The starting design is a nanobody directed at a macro domain-containing protein, and it meets this target with all three CDR loops and part of its framework. Every structure and outcome here is computed, and none rests on measured binding.

Target sequence: MYSMKINNTKIYLARGDITDFDVDAIVNAANTDLILGGGVAGAIRLKGGPSIQEECNKHGRIPLGGATITNGGNLKAKYVIHAASMHLGGKTTASSLRDSVINSLKIAEQYKLSSIAFPAIGTGIAGFSLIECAKIIRTVFEDFFNNHSSYLREVYMVLYSHGDFEVFKQNFL

Starting nanobody: DVQLQESGGGLVQAGGSLRLSCAASGSLLSMLAVGWWRQAPGKEREFVARILNDGDILLADSVKGRFTISIDSAENTLALQMNRLKPEDTAVYYCFAVSDGQYWGQGTQVTVSS

The predicted pose of the binder on its target:
């Protein structure tokens, strides 16, 4: 398992299905309408069951780059944090990715979470570069954890494929 | 997989109207979301309108008051009624749907002449 430490937080690079992670929250690669369509969002809907989408519907639309939290349904994770890096049918940009990761970490602090798992947000359907995603998330984590006393002790960057994992190993750690 | 086919595009004078239709291979009422995007030459694809599975409708500010989006459940078609068309509405219009993934049609050209 590959890892680094920033301040009091240990950050792991992991390969696997994020929906199987036993953490306080997993992060969804969300759209601003909070519709759990395909990719990570689709896996969360399928494995977590209908209560997650039902709670998303009560939230309604959120701003681009925003984030919100819902129950974890049938997932091992207690919560899902929905990082809205794109509009429905749209693309992720560097700024929407950065803001959605920052806002996800702020929600994790608000809920005093000890552990969180992130996917490579925006790199699937939303078309964002995997290399650029790794660099942006690394920068956000450095800024956040160096400038805050965080409740987060464990952060997992979860990559589904071996190829994605190798890109993050070279560009994130 | 969901297949989508747009129709109803064409050439129209400014101030005119067009009605776009999108036929789908699956039930549109069972989709999580359906809608329209457009792309003008040399520009990024831009949001036009969508309907969510709870019936919530959103239109882009640039088309509010001029365009109407609806589903004809009997015909299983998604419609975009476009009124008071402007040259700026000239674009390829794409139908999209969300279910187990995101699906796009091939697009229909709308050209608004002055």
């Amino acid at each position: 398992m590959y890892s680094m430490k920033i301040n009091n937080t240990k950050i792991y690079l992991a390969r696997g299905d994020i929906t199987d992670f036993d953490v306080d929250a997993i992060v969804n690669a969300a759209n601003t309408d909070l519709i759990l369509g395909g990719g990570v969002a689709g896996a969360i809907r399928l494995k977590g069951g209908p209560s997650i989408q039902e709670e998303c519907n009560k939230h309604g639309r959120i701003p681009l780059g925003g984030a919100t939290i819902t129950n974890g349904g049938n997932l091992k994770a207690k919560y899902v944090i929905h990082a809205a890096s794109m509009h429905l049918g749209g693309k992720t940009t560097a700024s929407s990715l950065r803001d959605s990761v920052i806002n996800s970490l702020k929600i994790a602090e608000q809920y005093k979470l000890s552990s969180i798992a992130f996917p490579a947000i925006g790199t699937g359907i939303a078309g964002f570069s995997l290399i650029e995603c790794a660099k942006i998330i690394r920068t956000v984590f450095e800024d956040f954890f160096n400038n805050h006393s965080s409740y987060l002790r464990e952060v997992y960057m979860v990559l589904y494929s071996h190829g994605d994992f190798e890109v993050f190993k070279q560009n994130f750690l | 997989d969901v297949q989508l086919q747009e129709s109803g595009g064409g050439l129209v004078q400014a101030g005119g109207s067009l009605r776009l239709s999108c036929a789908a291979s699956g039930s549109l009422l069972s989709m999580l979301a359906v809608g329209w995007w457009r792309q003008a030459p040399g520009k990024e694809r831009e949001f036009v309108a969508r309907i969510l599975n709870d019936g919530d409708i959103l239109l882009a500010d640039s088309v509010k008051g001029r365009f109407t989006i609806s589903i004809d459940s009997a015909e299983n078609t998604l419609a975009l009624q476009m009124n008071r068309l402007k040259p700026e509405d000239t674009a390829v219009y794409y139908c999209f749907a969300v279910s187990d993934g995101q699906y796009w049609g091939q697009g229909t050209q709308v050209t608004v002449s002055s």

Residues are numbered sequentially along each chain, not by an antibody scheme. The binder's Leu32 (CDR1) and Leu52 (CDR2) rest against target Ile35. Also in CDR2, Leu58 lies against target Arg61, and Arg50 forms a salt bridge with target Asp33 while sitting near the like charge of Arg61. In CDR3, Phe96 and Val98 cover target Leu88, and Gln102 hydrogen-bonds to the backbone of target Gly89, which framework residues Trp37 and Trp104 also touch.

## Trial 1: positions 99 and 102

In CDR3, Ser99 grazes target Gly37 and Arg45, while Gln102 bonds to target Gly89 and leans on Ile125. Suppose we mutate Ser99 to Asp and Gln102 to Ile. What happens to binding?

Prediction: It would probably weaken greatly. No reliable pose emerges, so there are no new contacts to read. Isoleucine's side chain cannot hydrogen-bond, which may matter, but either mutation could be responsible. The starting design stays.

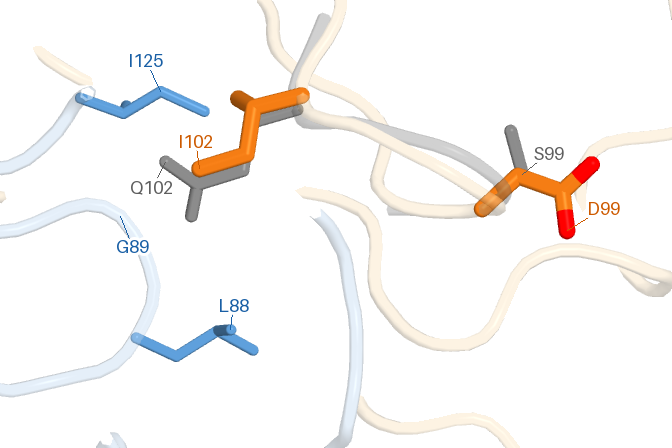
Gln102 to Ile and Ser99 to Asp near target Leu88, Gly89 and Ile125, with old side chains gray, new ones orange and target residues blue. The close-ups each come from a single predicted structure, whose polar contacts are dashed; the text goes by what most predictions agree on, which may be fewer bonds.

## Trial 2: positions 100 and 102

Asp100, also in CDR3, only brushes target Gly37, Gly38 and Arg45, and Gln102 holds its bond to target Gly89. True or false: mutating Asp100 to Asn and Gln102 to Glu changes binding very little.

Prediction: False; binding improves greatly. Asn100 remains peripheral. Glu102 keeps the Gly89 bond and lies against target Leu88 instead of Ile125. Elsewhere, the binder's Ala33 reaches target Ile35, its Trp37 shifts from target Gly89 and Gly90 to His87, and its own Arg45 bonds to the backbone of target Leu88. Arg50 loses its salt bridge.

A carboxylate is a good acceptor for a backbone NH, so moving the negative charge from 100 to 102 may seat this side of the interface better, though neither mutation is tested alone. Both carry forward in the best design so far.

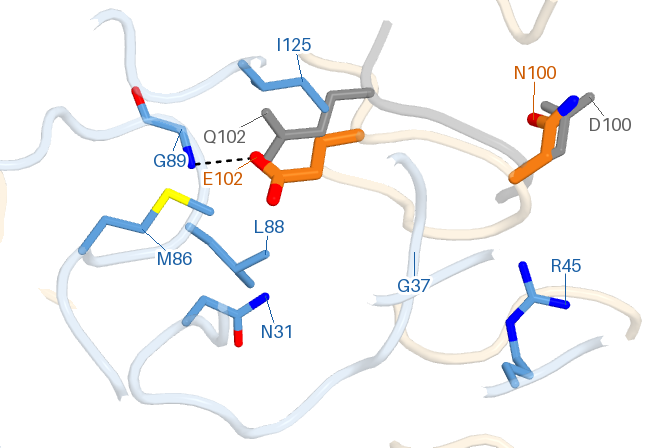
Gln102 to Glu and Asp100 to Asn, with target Gly37, Arg45, Leu88 and Gly89 among the residues drawn.

## Trial 3: positions 54 and 99

In the best design so far, Asp54 of CDR2 skims target Asn57, and Ser99 makes a backbone hydrogen bond with target Arg45. With Asp54 to Asn and Ser99 to Arg, which way does binding move, if at all?

Prediction: Downward; binding deteriorates. Both positions keep their contacts, but a hydrogen bond from the binder's Asn53 to target Asn57 disappears. That loss may explain the decline, as may adding positive charge near target Arg45. Neither mutation is kept.

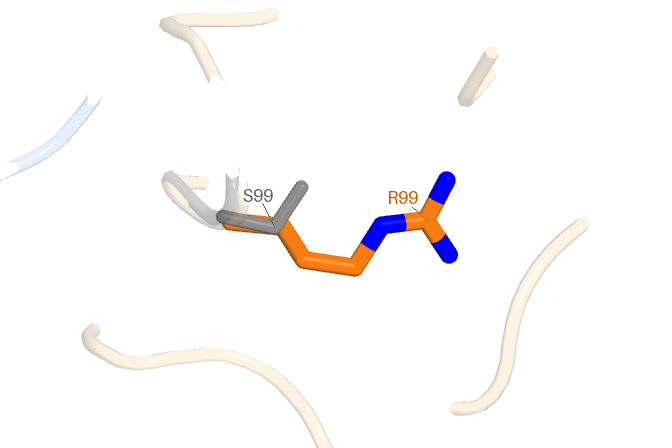
Ser99 to Arg, with no target residue close enough to be drawn.

## Trial 4: positions 52 and 99

Leu52 sits against target Ile35 and Asn57, and Ser99 bonds to target Arg45. Suppose we introduce Leu52 to Phe and Ser99 to Gly. How does binding respond?

Prediction: It would probably weaken sharply. Phe52 touches the same two residues, yet the neighboring Asn53 loses its bond to target Asn57. Gly99 gives up the Arg45 bond. The larger ring may displace CDR2, while glycine may leave CDR3 too flexible. Both are set aside.

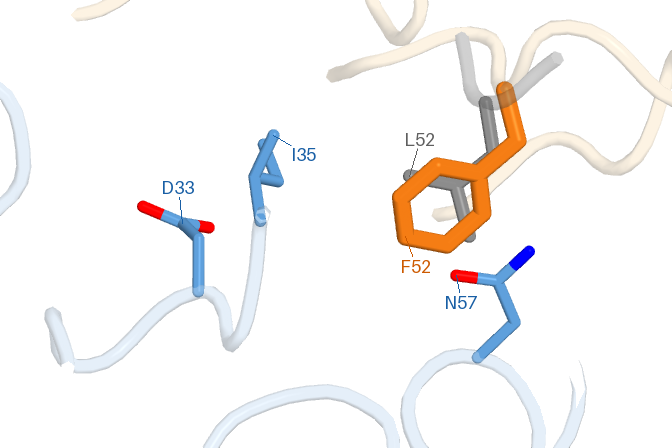
Leu52 to Phe beside target Asp33, Ile35 and Asn57.

## Trial 5: positions 52 and 100

Leu52 spans target Ile35 and Asn57, while Asn100 lies at the fringe of target Gly37, Gly38 and Arg45. True or false: Leu52 to Phe with Asn100 to His leaves binding much as it is.

Prediction: False; binding deteriorates badly. Phe52 retains only Asn57, and His100 adds just a faint contact with target Leu46. The binder's Leu32 comes off target Ile35, and the hydrogen bonds from Asn53 and Ser99 both go. Two bulkier residues plausibly pry the loops away. The best design so far stands.

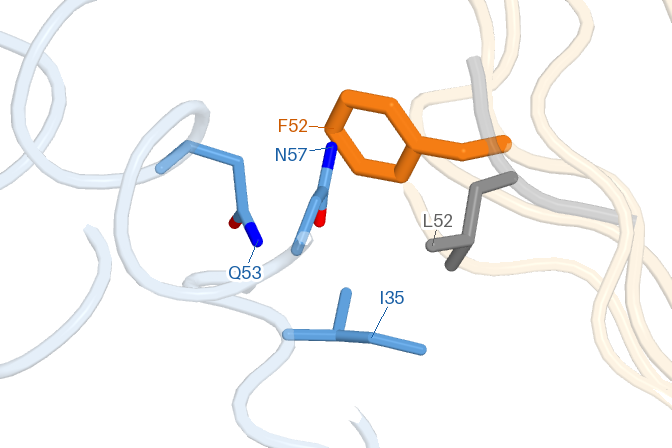
Leu52 to Phe with target Ile35, Gln53 and Asn57.

## Trial 6: positions 32 and 52

Leu32 and Leu52 share target Ile35, with Leu32 also touching target Arg45 and Leu52 touching target Asn57. For Leu32 to Val with Leu52 to Asp, what is the direction of any change in binding?

Prediction: Steeply downward. The model cannot place the binder with confidence. Valine has less reach than leucine, and aspartate puts a charge beside a hydrocarbon side chain, so the pair probably undermines the nonpolar cover over Ile35. Both leucines stay.

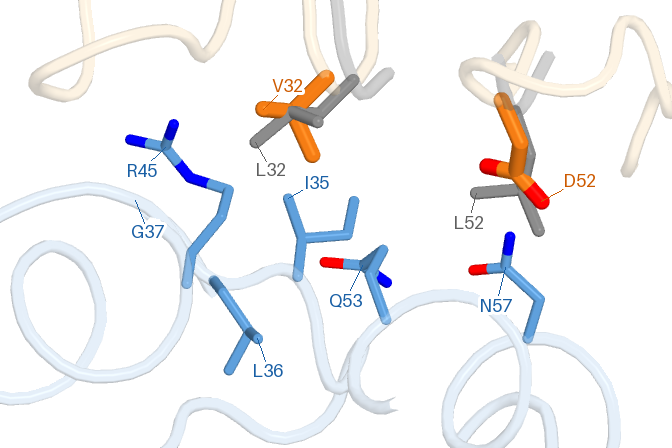
Leu32 to Val and Leu52 to Asp, with target Ile35, Arg45 and Asn57 among those shown.

## Trial 7: positions 52 and 100

Again we start with Leu52 on target Ile35 and Asn57, and Asn100 just brushing target Gly37, Gly38 and Arg45. Suppose the mutations are Leu52 to Phe and Asn100 to Ser. What becomes of binding?

Prediction: It would probably weaken. Both new residues keep the old contacts, but Asn53 and Ser99 lose their hydrogen bonds to the target. All three Phe52 variants lose the Asn53 bond, which casts suspicion on the ring, although it never appears alone. The milder decline than in trial 5 suggests that serine is easier to accommodate at 100 than histidine. Neither mutation is retained.

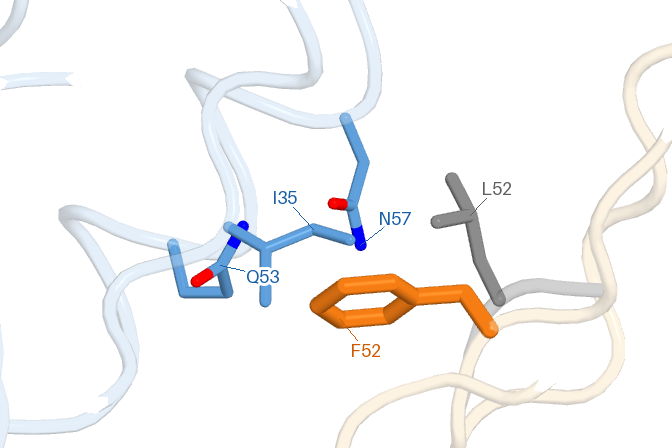
Leu52 to Phe near target Ile35, Gln53 and Asn57.

## Trial 8: positions 32 and 50

Leu32 rests on target Ile35 and Arg45, while Arg50 now only grazes target Gly60. True or false: Leu32 to Ala with Arg50 to Leu makes little difference to binding.

Prediction: False; binding falls off severely, and no dependable pose is found. Alanine removes most of a side chain that touches two target residues, making it the likelier cause, though Leu50 may contribute. The variant is dropped.

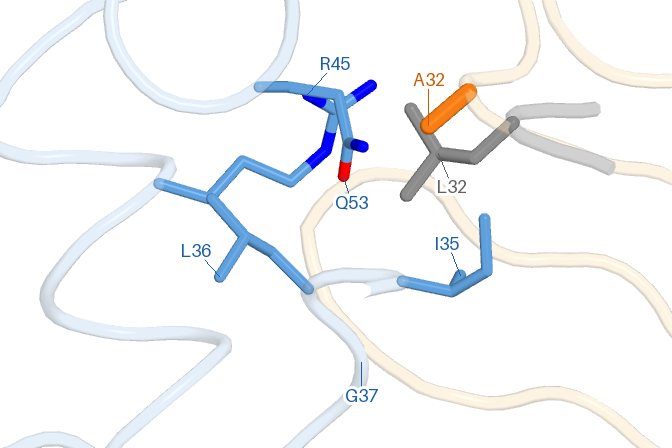
Leu32 to Ala facing target Ile35, Leu36, Gly37, Arg45 and Gln53.

## Trial 9: positions 32 and 99

Target Arg45 meets both the backbone bond at Ser99 and the side chain of Leu32, which also covers target Ile35. With Leu32 to Met and Ser99 to Met, does binding go up, go down or hold?

Prediction: Down, by a wide margin, with no trustworthy pose. Methionine is nonpolar like leucine, but it is unbranched and more flexible, and it is much larger than serine. Shape may therefore matter here as well as hydrophobicity. Leu32 and Ser99 remain.

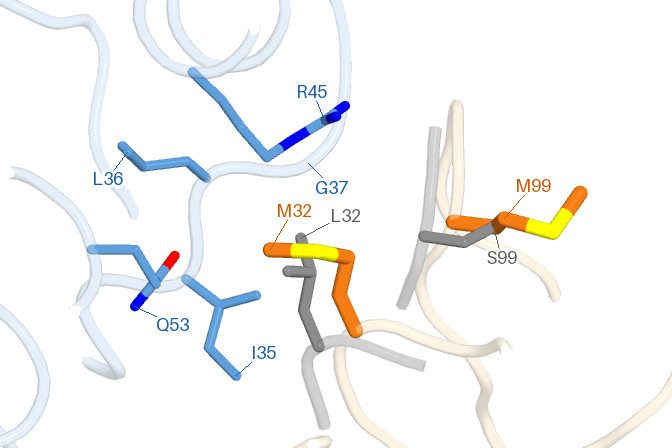
Leu32 to Met and Ser99 to Met, with target Ile35, Gly37 and Arg45 among those drawn.

## Trial 10: positions 52 and 100

Leu52 contacts target Ile35 and Asn57, and Asn100 skims target Gly37, Gly38 and Arg45. Suppose we mutate Leu52 to Ile and Asn100 to Ile. What would binding do?

Prediction: It would probably weaken. Ile52 keeps Asn57 but loses Ile35, and Ile100 remains marginal. Arg50 gains a salt bridge and a backbone hydrogen bond with target Asp33, while Asn53 and Ser99 lose their bonds. Branching nearer the backbone may reshape the loops, and the Asp33 contacts apparently do not compensate. Nothing carries forward.

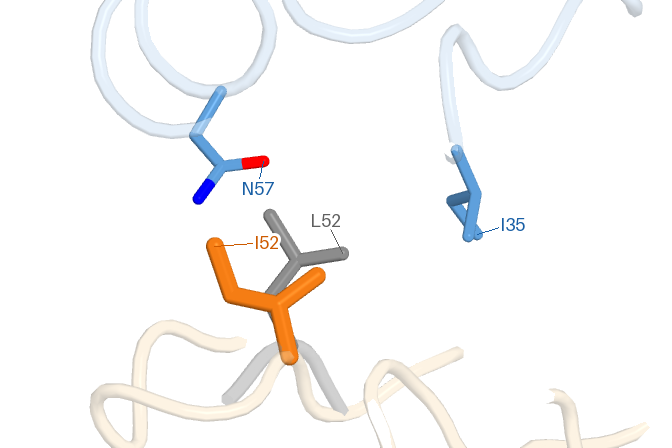
Leu52 to Ile next to target Ile35 and Asn57.

## Trial 11: positions 32 and 52

Leu32 lies on target Ile35 and Arg45, and Leu52 on target Ile35 and Asn57. True or false: Leu32 to Gln with Leu52 to Asn barely alters binding.

Prediction: False; binding deteriorates. Gln32 keeps Arg45 and Asn52 keeps Asn57, but both leave Ile35, as we might expect of polar amides beside a nonpolar side chain. The binder's Arg50 moves onto Ile35 and pairs with target Asp33, though it also approaches the positive charge of target Arg61. The leucines are kept.

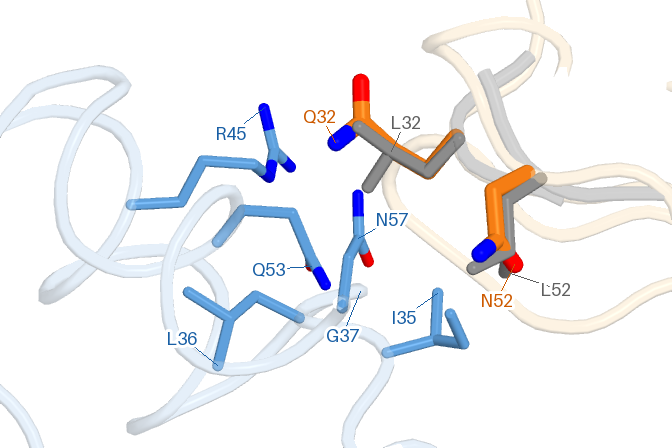
Leu32 to Gln and Leu52 to Asn, with target Ile35, Arg45 and Asn57 among the surrounding residues.

## Trial 12: positions 50 and 58

In CDR2, Arg50 just brushes target Gly60, and Leu58 lies against target Arg61. For Arg50 to Gln with Leu58 to Arg, which way, if either, does binding shift?

Prediction: Upward; binding improves. Gln50 lightly touches target Asp33, Ile35 and Arg61. Arg58 keeps the Arg61 contact, adds target Gly60, and hydrogen-bonds to the backbone of target Asn57.

Arginine's long side chain can lie along a surface and still donate to a backbone carbonyl, which may outweigh the like charge of Arg61. Removing the charge at 50 may also help, and we cannot divide the credit. Both mutations join the best design so far.

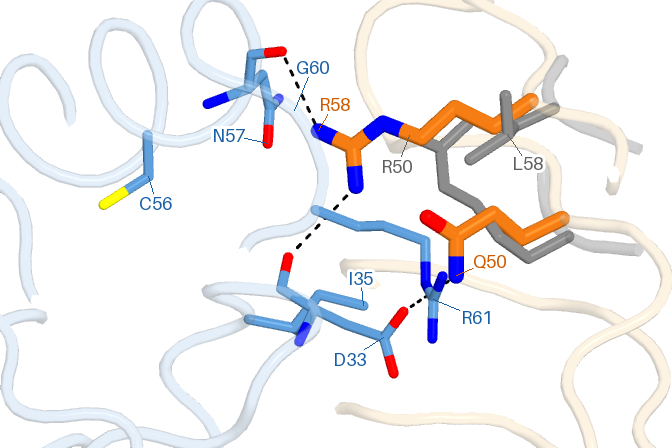
Leu58 to Arg and Arg50 to Gln with target Asp33, Ile35, Cys56, Asn57, Gly60 and Arg61.

## Trial 13: positions 58 and 102

Arg58 bonds to the backbone of target Asn57 and touches Gly60 and Arg61. Glu102 bonds to the backbone of target Gly89 and touches Leu88. Suppose we introduce Arg58 to Gln and Glu102 to Arg. What happens to binding?

Prediction: It would probably weaken drastically, with no convincing pose. Glutamine shortens the reach at 58, and arginine replaces an acceptor with a donor of opposite charge at 102, so both backbone bonds may be at risk. Arg58 and Glu102 stay.

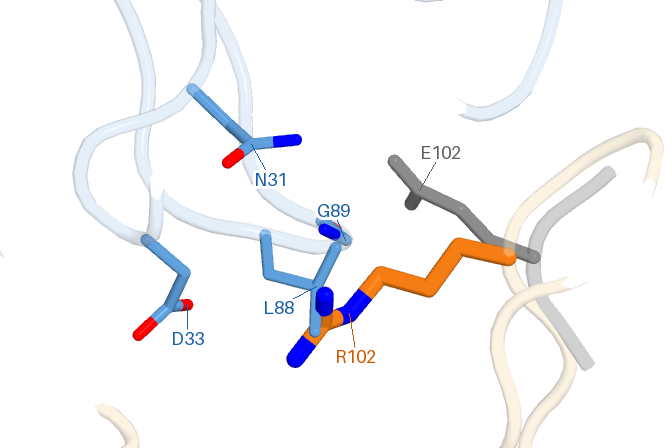
Glu102 to Arg, laid onto the earlier design's pose, with target Asn31, Asp33, Leu88 and Gly89.

## Trial 14: positions 33 and 99

Ala33 of CDR1 sits against target Ile35, and Ser99 makes its backbone bond with target Arg45. True or false: Ala33 to Val with Ser99 to Lys has little effect on binding.

Prediction: False; binding deteriorates greatly, and the binder's placement becomes uncertain. Valine may crowd Ile35, and lysine brings positive charge near Arg45, but without a pose these remain guesses. Neither is adopted.

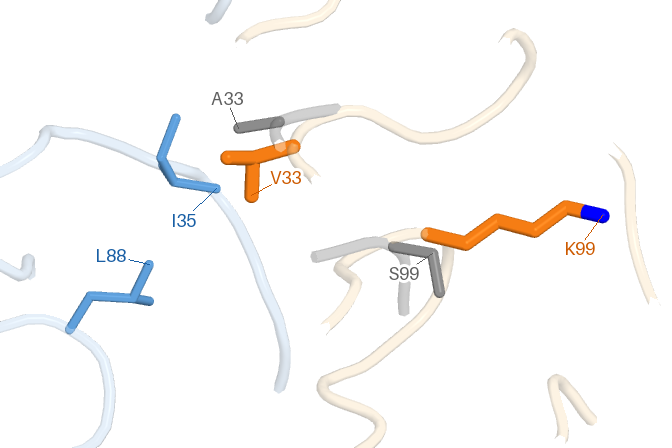
Ser99 to Lys and Ala33 to Val with target Ile35 and Leu88.

## Trial 15: positions 53 and 99

Asn53 of CDR2 hydrogen-bonds to target Asn57, and Ser99 to target Arg45. With Asn53 to Ile and Ser99 to Thr, what direction does any change in binding take?

Prediction: Downward; binding deteriorates. Ile53 has no lasting contact with the target, and Thr99 only skims target Leu36, Gly37 and Arg45. Losing both hydrogen bonds is the likely reason: isoleucine lacks the amide, and threonine's extra methyl may shift the backbone. Both are discarded.

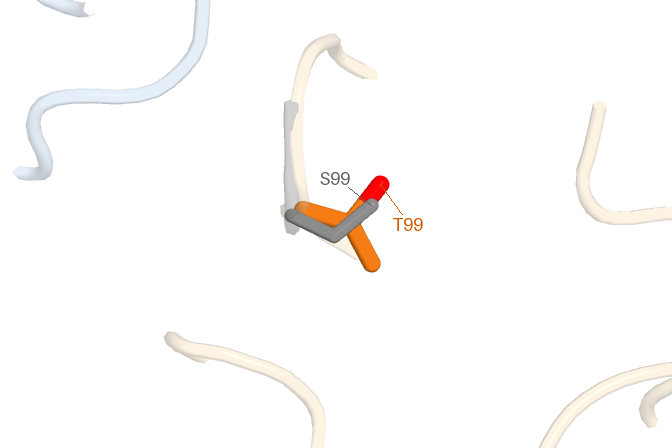
Ser99 to Thr, with no target residue near enough to appear.

## What this target wants

The best design overall comes from trial 12 and carries Arg50 to Gln, Leu58 to Arg, Asp100 to Asn and Gln102 to Glu. It is predicted to bind far better than the starting design, with a confidently modelled interface.

Final nanobody: DVQLQESGGGLVQAGGSLRLSCAASGSLLSMLAVGWWRQAPGKEREFVAQILNDGDIRLADSVKGRFTISIDSAENTLALQMNRLKPEDTAVYYCFAVSNGEYWGQGTQVTVSS

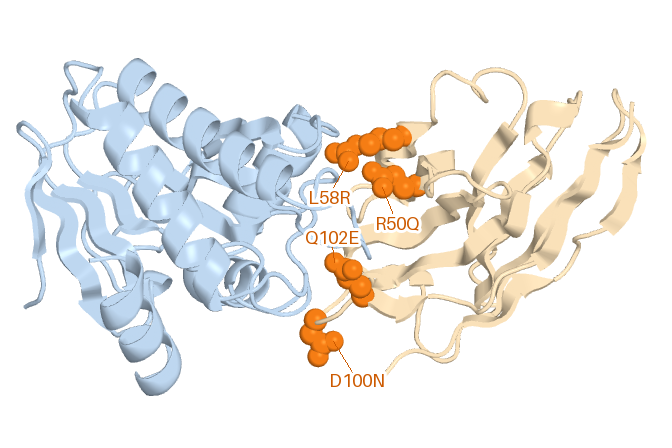
The whole final complex, with the target pale blue, the binder pale orange and side chains that differ from the start as orange spheres.

Mutations always come in pairs here, so preferences at single positions are inferences. The predictions favor nonpolar cover for target Ile35 and Leu88. In the final design, the binder's Leu32, Ala33 and Val98 meet Ile35, while Phe96, Val98 and Trp104 meet Leu88. Framework Trp37 and Phe47 add contacts with target His87 and Arg61, although the aromatic residues and Val98 are never varied.

Around these patches, the predictions favor well-placed hydrogen bonds: Glu102 to the backbone of target Gly89, Asn53 and the long Arg58 to target Asn57, and the backbone of the small Ser99 to target Arg45. Neutral amides at 50 and 100 accompany the gains, and a salt bridge to target Asp33 appears dispensable.

They disfavor replacing Leu32 or Leu52, even with other nonpolar residues, changing Ser99 in size or charge, and putting isoleucine or arginine at 102. Above all, they favor keeping the hydrogen bonds to target Asn57, Arg45 and Gly89 intact together.